# A nanobody against a Desulfobacter TusE/DsrC/DsvC family sulfur relay protein

Target sequence: MATLEFNGKTFEIDEDGFLLDYNMYNEEWVKYVQTQEGIDEMTDEHWKLVEVLQDYYEKNGIAPMVRVLSKLTKFKLKHIYELFPSGPGKGACKMAGLPKPTGCV

Starting nanobody, numbered sequentially along the chain: QVQLQESGGGLVQSGGSLRLSCAASRNILSFSTMGWYRQAPGNQRELVASIRSSGRIIYVDSVKGRFTISRDIAENTVYLQMNSLNPEDTAVYYCKGMEIRRGELYEYWGKGTQVTVSS

This is the structural model for those sequences.
Amino acid sequence: MATLEFNGKTFEIDEDGFLLDYNMYNEEWVKYVQTQEGIDEMTDEHWKLVEVLQDYYEKNGIAPMVRVLSKLTKFKLKHIYELFPSGPGKGACKMAGLPKPTGCV
Amino acid sequence: QVQLQESGGGLVQSGGSLRLSCAASRNILSFSTMGWYRQAPGNQRELVASIRSSGRIIYVDSVKGRFTISRDIAENTVYLQMNSLNPEDTAVYYCKGMEIRRGELYEYWGKGTQVTVSS
């Protein structure tokens, strides 16, 4: 367990930088990950990924497989990497406030 | 069929306020997320504020502290209170609802309402 401070907010993260408590997700967390990913402006496609991931996680308790995420959003894996350079797991799932994914995510 | 209808747009002086409404044709808690987006000419559509069915709210930096998203579940309506408006807030504002049903993603958009902020 580690602690991150960003813009006056404190977050508890795992050793890979994932948020430990999903309920602490907020706009400052998004801004932090946005900075780490080098994302200049969040677009509606970025938010679509985040929102789909959050909906899936809230219903299932785990992140979706990349194939499922791609099917739901209609985004190819290449496009997901264009939006989040660190990919669907370390980029999109992290921004969504999800814990570190354990499978093919 | 799902309908989202925005209202409340118009012309307002810089520093003024407007309240946008988004009336939904069904229970707004049935959406995973509802939100307000805006698009100025020549720009991509951008998120302004969103509210999840749980009540969790996100604002983008450019509006935080000036805009407030809220909802009236009994009236199936989502609001955007816009204070301290400036000319850069001029755009068409769209209401969005999102749900995932039987493994399918459905996104619903209103037709938009124009907000024009004059100096």

All structures and binding outcomes here come from prediction, not measurement.

## Trial 1: Ser50→Tyr and Ile100→Tyr

Per the model, Ser50→Tyr in CDR2 with Ile100→Tyr in CDR3 probably lowers affinity. Tyr50 adds hydrogen bonds to the target's Tyr25 and Gln54. Tyr100, however, keeps only target Leu72, giving up isoleucine's contacts with Val52, Asp55 and Lys59. That loss may outweigh the gain, though neither mutation is tested alone. The starting design remains the parent, the best so far.

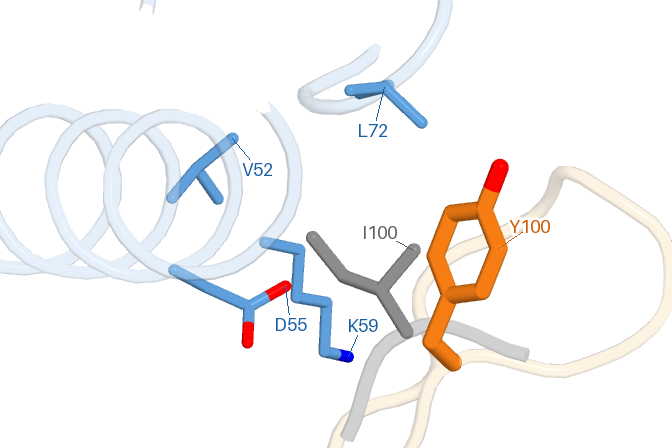
Ile100→Tyr near target Val52, Asp55, Lys59 and Leu72, with the old side chain gray, the new one orange and target residues blue. These views use one predicted model apiece and draw its polar contacts as dashes; the text goes by what most predictions agree on, which may be fewer bonds.

## Trial 2: Thr33→Tyr

With Thr33→Tyr in CDR1, the binder is predicted to bind worse. The ring rests against target Glu51, as threonine does, and finds no further partner. The binder's Arg56 trades target Tyr25 for a hydrogen bond to Asn23, but these small shifts offer no clear explanation.

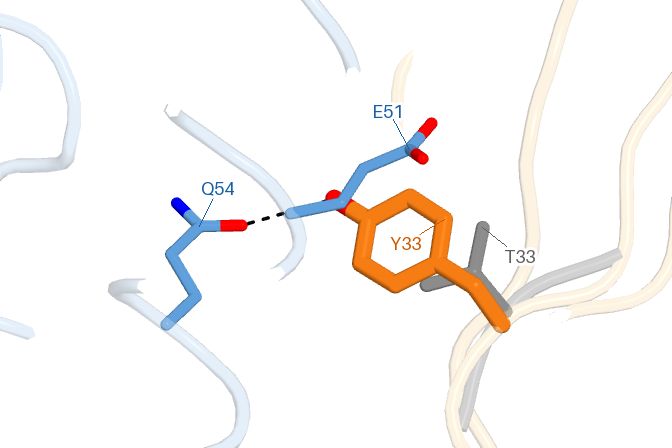
Thr33→Tyr beside target Glu51 and Gln54.

## Trial 3: Ile58→Phe

The binder carrying Ile58→Phe in CDR2 is predicted to outperform the parent. Phenylalanine retains isoleucine's contacts with the target's Tyr25, Asn26, Glu27 and Trp47, and also reaches Val30. A broad, flat ring likely covers this partly aromatic patch more fully. This variant becomes the parent.

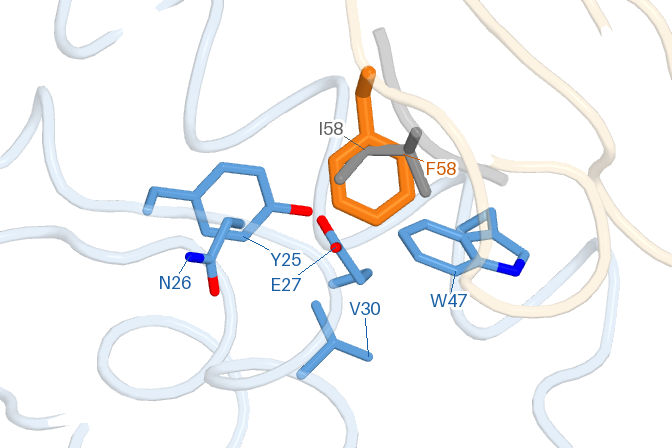
Ile58→Phe among target Tyr25, Asn26, Glu27, Val30 and Trp47.

## Trial 4: Lys96→Gly

Carrying Lys96→Gly in CDR3, the binder is expected to bind far worse. Lysine forms a salt bridge with target Glu51, which glycine cannot replace. The acid probably needs a positive partner when the binder covers it, and glycine may also loosen the base of the loop.

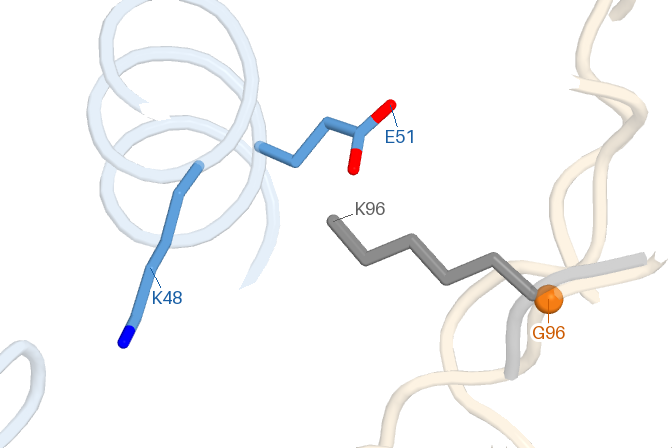
Lys96→Gly near target Lys48 and Glu51.

## Trial 5: Thr33→Lys and Glu104→Gln

Per the model, Thr33→Lys with Glu104→Gln in CDR3 probably lowers affinity sharply. No reliable binding arrangement emerges. In the parent, Thr33 grazes target Glu51, and Glu104 pairs with target Lys74. Glutamine removes the charge behind that pairing, and lysine may fit poorly at 33, but the two effects cannot be separated.

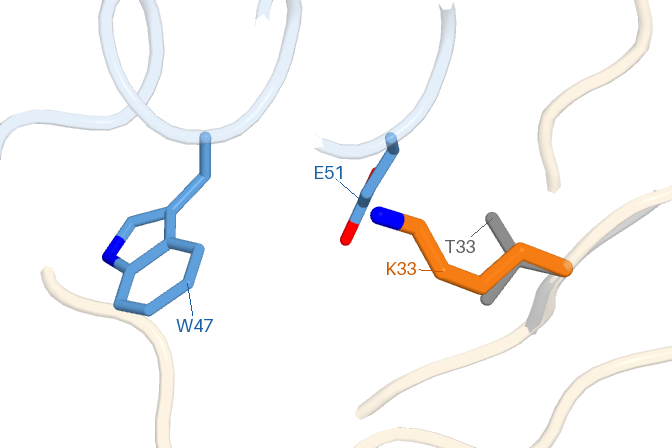
Thr33→Lys, overlaid on the parent's pose, near target Trp47 and Glu51.

## Trial 6: Arg52→Met

With Arg52→Met in CDR2, the binder is predicted to bind better. Arginine's hydrogen bond to target Gln54 and salt bridge to Glu58 disappear, and methionine lies against Gln54 and Asp55. Meanwhile, the binder's Ser54 and Arg56 take up bonds to target Glu58. A flexible, neutral side chain may suit position 52 because its neighbors can satisfy that acid. This variant becomes the parent.

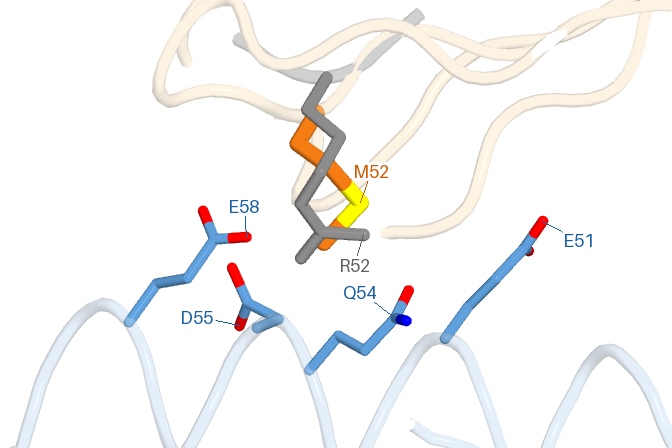
Arg52→Met near target Glu51, Gln54, Asp55 and Glu58.

## Trial 7: Ser32→Glu

The binder carrying Ser32→Glu in CDR1 is predicted to fall far short of the parent. Serine sits against target Asp55 and hydrogen-bonds to it, whereas the variant has no dependable docking position. Placing a longer, negative side chain beside that aspartate likely causes repulsion.

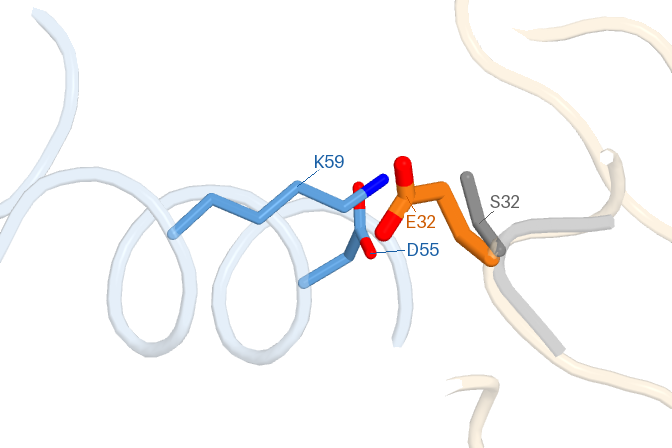
Ser32→Glu, overlaid on the parent's pose, near target Asp55 and Lys59.

## Trial 8: Met98→Tyr

Carrying Met98→Tyr in CDR3, the binder is expected to bind worse. Methionine lies across the target's Glu51 and Val52. Tyrosine keeps Glu51 but exchanges Val52 for Lys48, while the binder's Leu105 and Glu107 stop packing against that lysine. The rigid ring seems to displace useful neighbors.

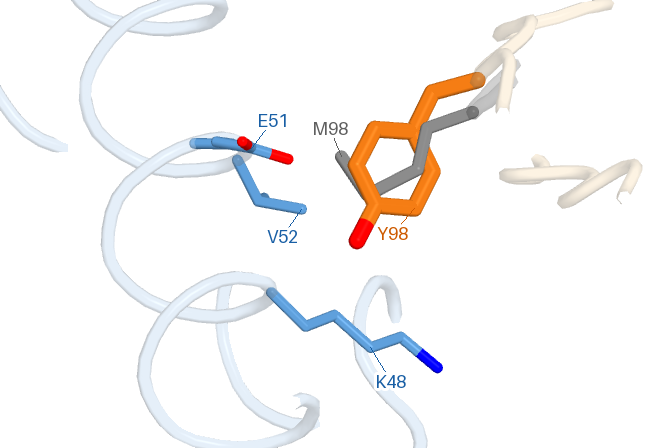
Met98→Tyr beside target Lys48, Glu51 and Val52.

## Trial 9: Arg56→Asn

Per the model, Arg56→Asn in CDR2 probably causes a large drop in affinity. Arginine leans on target Tyr22 and forms a salt bridge with Glu58. Asparagine, shorter and neutral, holds no lasting contact, and the binder docks differently. The arginine may therefore help fix its orientation.

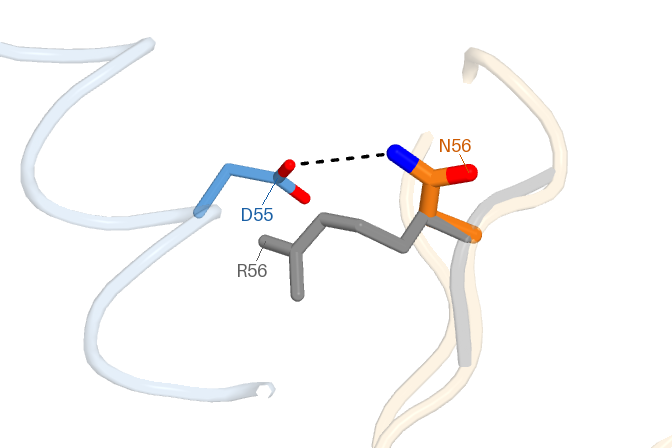
Arg56→Asn near target Asp55, with the parent overlaid on the new pose.

## Trial 10: Phe58→Met and Gly103→Leu

With Phe58→Met and, in CDR3, Gly103→Leu, the binder is predicted to bind much worse. Methionine touches all of phenylalanine's partners plus target Val30, but the binder's Val60 and Asp61 lose contacts with target Glu27. Leu103, like glycine, only brushes target Lys71 and Leu72, and now Val68 too. Losing either the ring's shape or glycine's backbone freedom could be responsible.

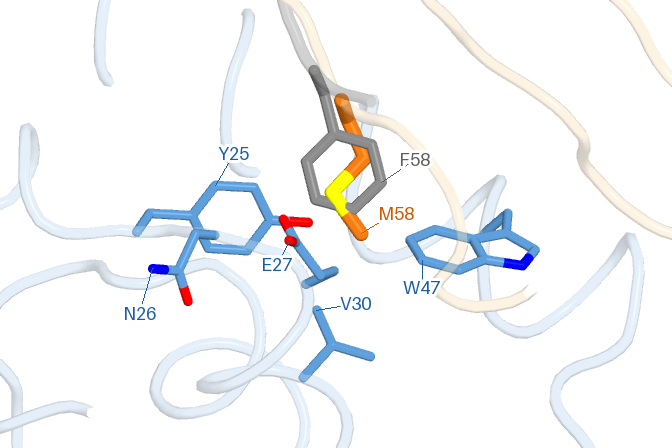
Phe58→Met among target Tyr25, Asn26, Glu27, Val30 and Trp47.

## Trial 11: Met52→Arg and Arg56→Leu

The binder carrying Met52→Arg and Arg56→Leu is predicted to underperform the parent by a wide margin. Arg52 forms salt bridges with the target's Asp55 and Glu58, while Leu56 keeps target Tyr22 but cannot pair with Glu58. Relocating the charge apparently does not replace Arg56, consistent with trials 6 and 9.

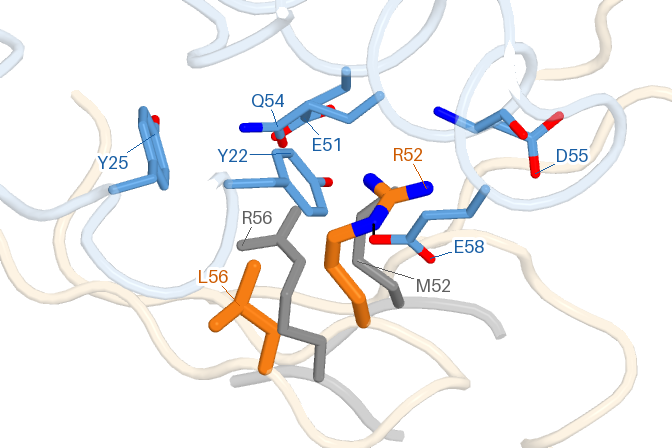
Met52→Arg and Arg56→Leu near target Tyr22, Gln54, Asp55 and Glu58.

## Trial 12: Leu105→Ala and Glu107→Asp

Carrying Leu105→Ala and Glu107→Asp in CDR3, the binder is expected to bind better. Alanine gives up leucine's packing against target Lys48 and Val52. Its backbone keeps a hydrogen bond to the backbone of target Leu72 and adds bonds to Lys48 and Lys74. Asp107 preserves the salt bridge to target Lys48, and the binder's Glu104 now meets target Lys71. Together, the shorter side chains may let the loop settle closer. This variant becomes the parent.

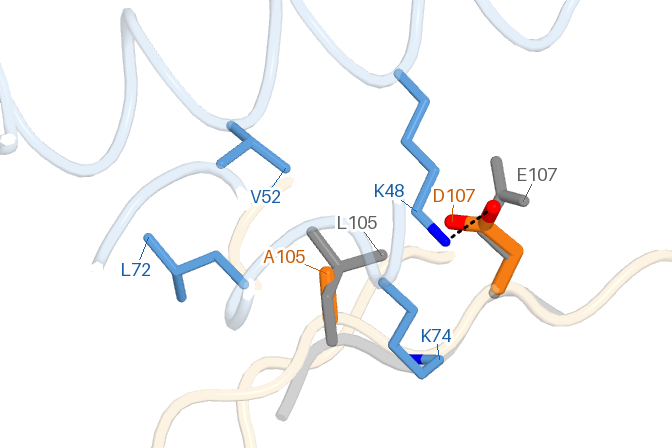
Leu105→Ala and Glu107→Asp near target Lys48, Val52, Leu72 and Lys74.

## Trial 13: Thr33→Val and Tyr106→Arg

Per the model, Thr33→Val with Tyr106→Arg in CDR3 probably lowers affinity greatly. The binder shifts to another pose, where position 33 meets the target's Tyr22 and Asn23 instead of Glu51. Tyr106 skims target Lys74, but Arg106 finds no stable partner. Losing threonine's hydroxyl or putting a positive charge near that lysine could each contribute.

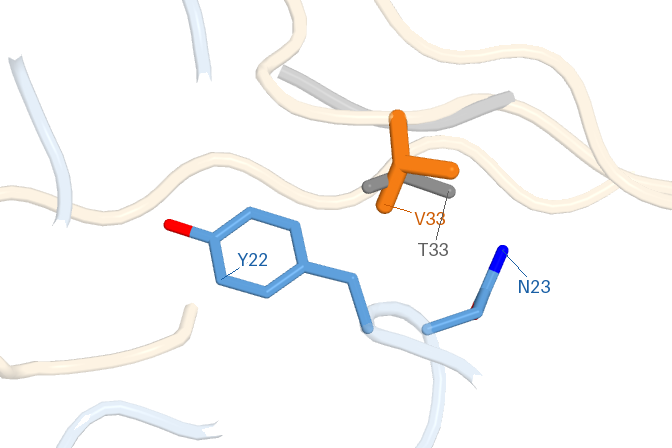
Thr33→Val near target Tyr22 and Asn23, with the parent overlaid on the new pose.

## Trial 14: Phe58→Ile

With Phe58→Ile restoring the original residue, the binder is predicted to bind far worse. Isoleucine now holds only target Tyr25, losing Asn26, Glu27 and Trp47. The binder's Arg56 also loses its hydrogen bonds to target Tyr22 and Gln54. The ring seems to support the surrounding interface, and to matter more here than in trial 3.

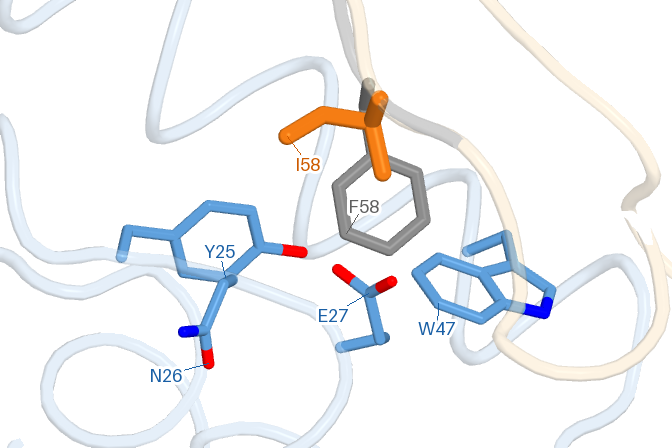
Phe58→Ile near target Tyr25, Asn26, Glu27 and Trp47.

## Trial 15: Arg56→Ala

The binder carrying Arg56→Ala is predicted to underperform the parent. Alanine cannot supply arginine's bonds to the target's Tyr22, Gln54 and Glu58, and the pose changes. The penalty is milder than with asparagine in an earlier parent, but again suggests that this position needs both reach and charge.

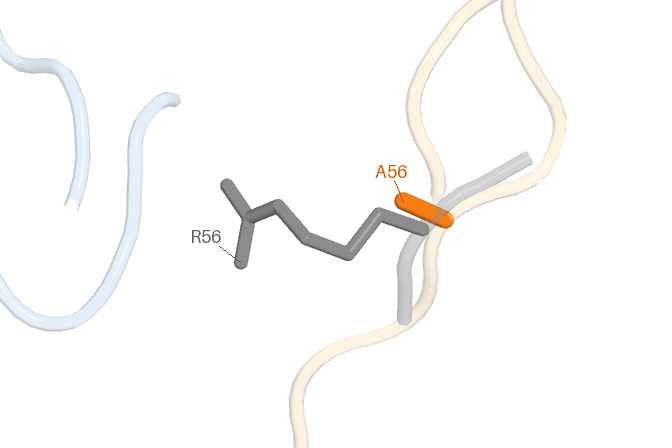
Arg56→Ala, with the parent overlaid on the new pose and no target residue close enough to draw.

## Trial 16: Tyr106→Asn

Carrying Tyr106→Asn, the binder is expected to bind about like the parent. Asparagine hydrogen-bonds to target Lys74, which tyrosine only skims, but the backbone of binder Ala105 loses its bond to the same lysine. One bond apparently substitutes for another, and the parent keeps Tyr106.

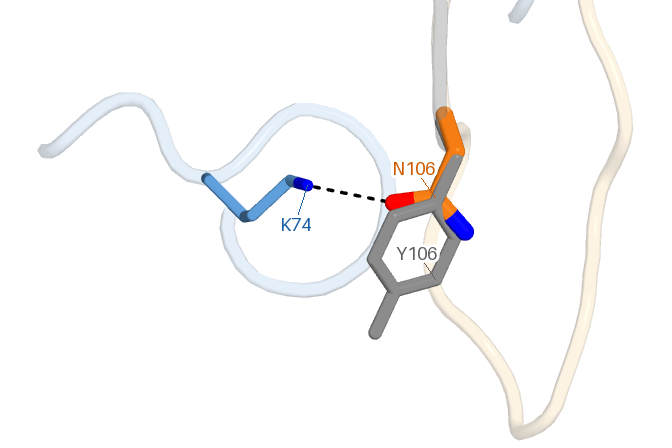
Tyr106→Asn beside target Lys74.

## Trial 17: Glu104→Tyr

Per the model, Glu104→Tyr probably lowers affinity. Glutamate rests against target Lys71, whereas tyrosine ends up against target Glu27 in a different pose. A negative charge may help hold CDR3 beside the target's lysines, which would also fit trial 5.

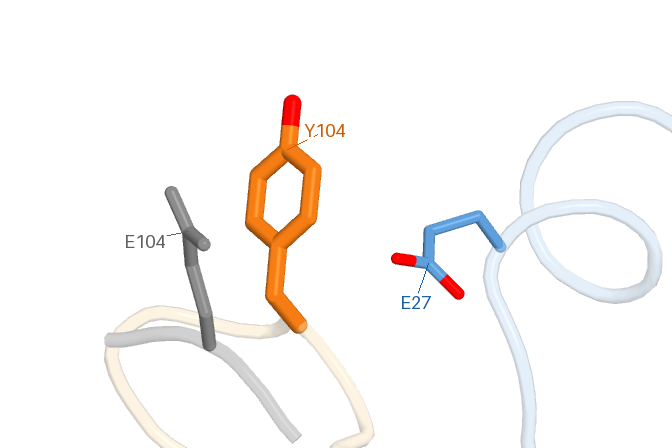
Glu104→Tyr near target Glu27, with the parent overlaid on the new pose.

## Trial 18: Arg102→Trp and Ala105→Tyr

With Arg102→Trp and Ala105→Tyr in CDR3, the binder is predicted to bind about the same. Arg102 lightly contacts target Lys71, and tryptophan makes no consistent contact. Tyr105 retains the backbone bonds, adds packing against the target's Val52, Asp55 and Leu72, and hydrogen-bonds to Asp55. However, the binder's Ser32, Ile100 and Glu104 each lose a contact, perhaps offsetting this. Position 105 evidently need not be small, but neither mutation is kept.

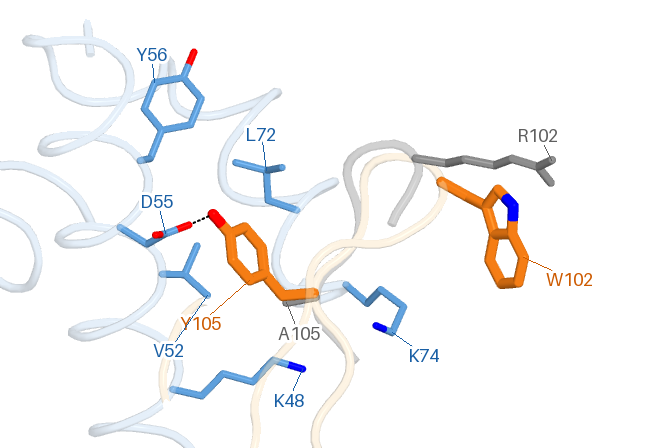
Arg102→Trp and Ala105→Tyr near target Lys48, Val52, Asp55, Leu72 and Lys74.

## Trial 19: Met52→Tyr and Gly103→Trp

The binder carrying Met52→Tyr and Gly103→Trp is predicted to fall well below the parent. No convincing complex forms. In the parent, Met52 fits against target Gln54 and Asp55, and Gly103 lies at the edge of target Lys71 and Leu72. Either bulky ring could disrupt the fit.

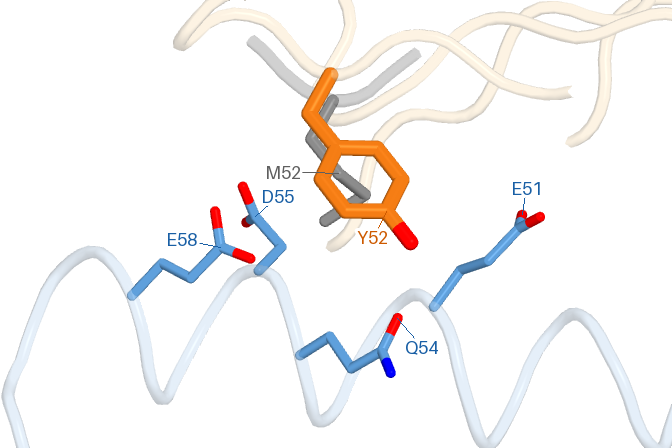
Met52→Tyr, overlaid on the parent's pose, near target Glu51, Gln54, Asp55 and Glu58.

## The final design

The best design comes from trial 12 and carries Arg52→Met, Ile58→Phe, Leu105→Ala and Glu107→Asp. It is predicted to bind far better than the start, with a confidently modelled interface.

Final sequence: QVQLQESGGGLVQSGGSLRLSCAASRNILSFSTMGWYRQAPGNQRELVASIMSSGRIFYVDSVKGRFTISRDIAENTVYLQMNSLNPEDTAVYYCKGMEIRRGEAYDYWGKGTQVTVSS

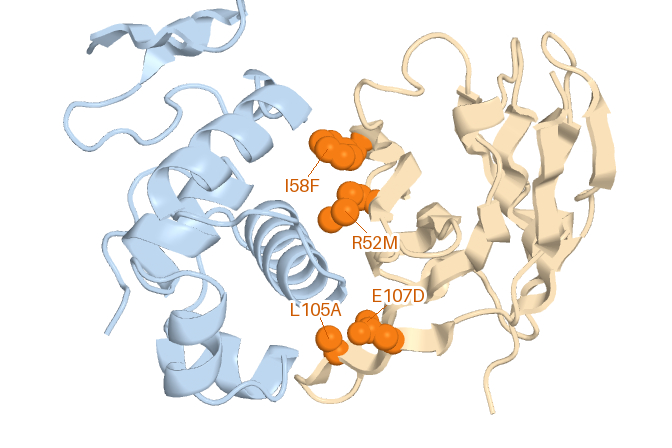
The final complex, with the target pale blue, the binder pale orange and side chains that differ from the start as orange spheres.

## What this target wants

The predictions favor specific partners for the target's helical acids: binder Lys96 for Glu51, binder Arg56 for Glu58 and the nearby Tyr22, and a small hydrogen-bonding Ser32 for Asp55. Between these anchors, flexible methionines suit binder positions 52 and 98, and threonine is the best residue tried at 33. Binder position 58 favors phenylalanine against the target's Tyr25 and Trp47.

Near the target's Lys48, Lys71 and Lys74, the predictions favor acids at binder positions 104 and 107, with backbone hydrogen bonds from 105. The side chains at 105 and 106 appear to allow some variation. Framework contacts, including binder Arg45 with target Asp44 and binder Leu47 with target Trp47, complete the modelled interface but are untested by mutation.

The predictions argue against removing Lys96, Arg56 or Phe58, placing an acid at 32, or putting tyrosine at 33, 98 or 104. Enlarging Gly103 is also suspect, though it is only tried alongside other mutations. A new contact seems most useful when the neighboring contacts and the overall pose survive it.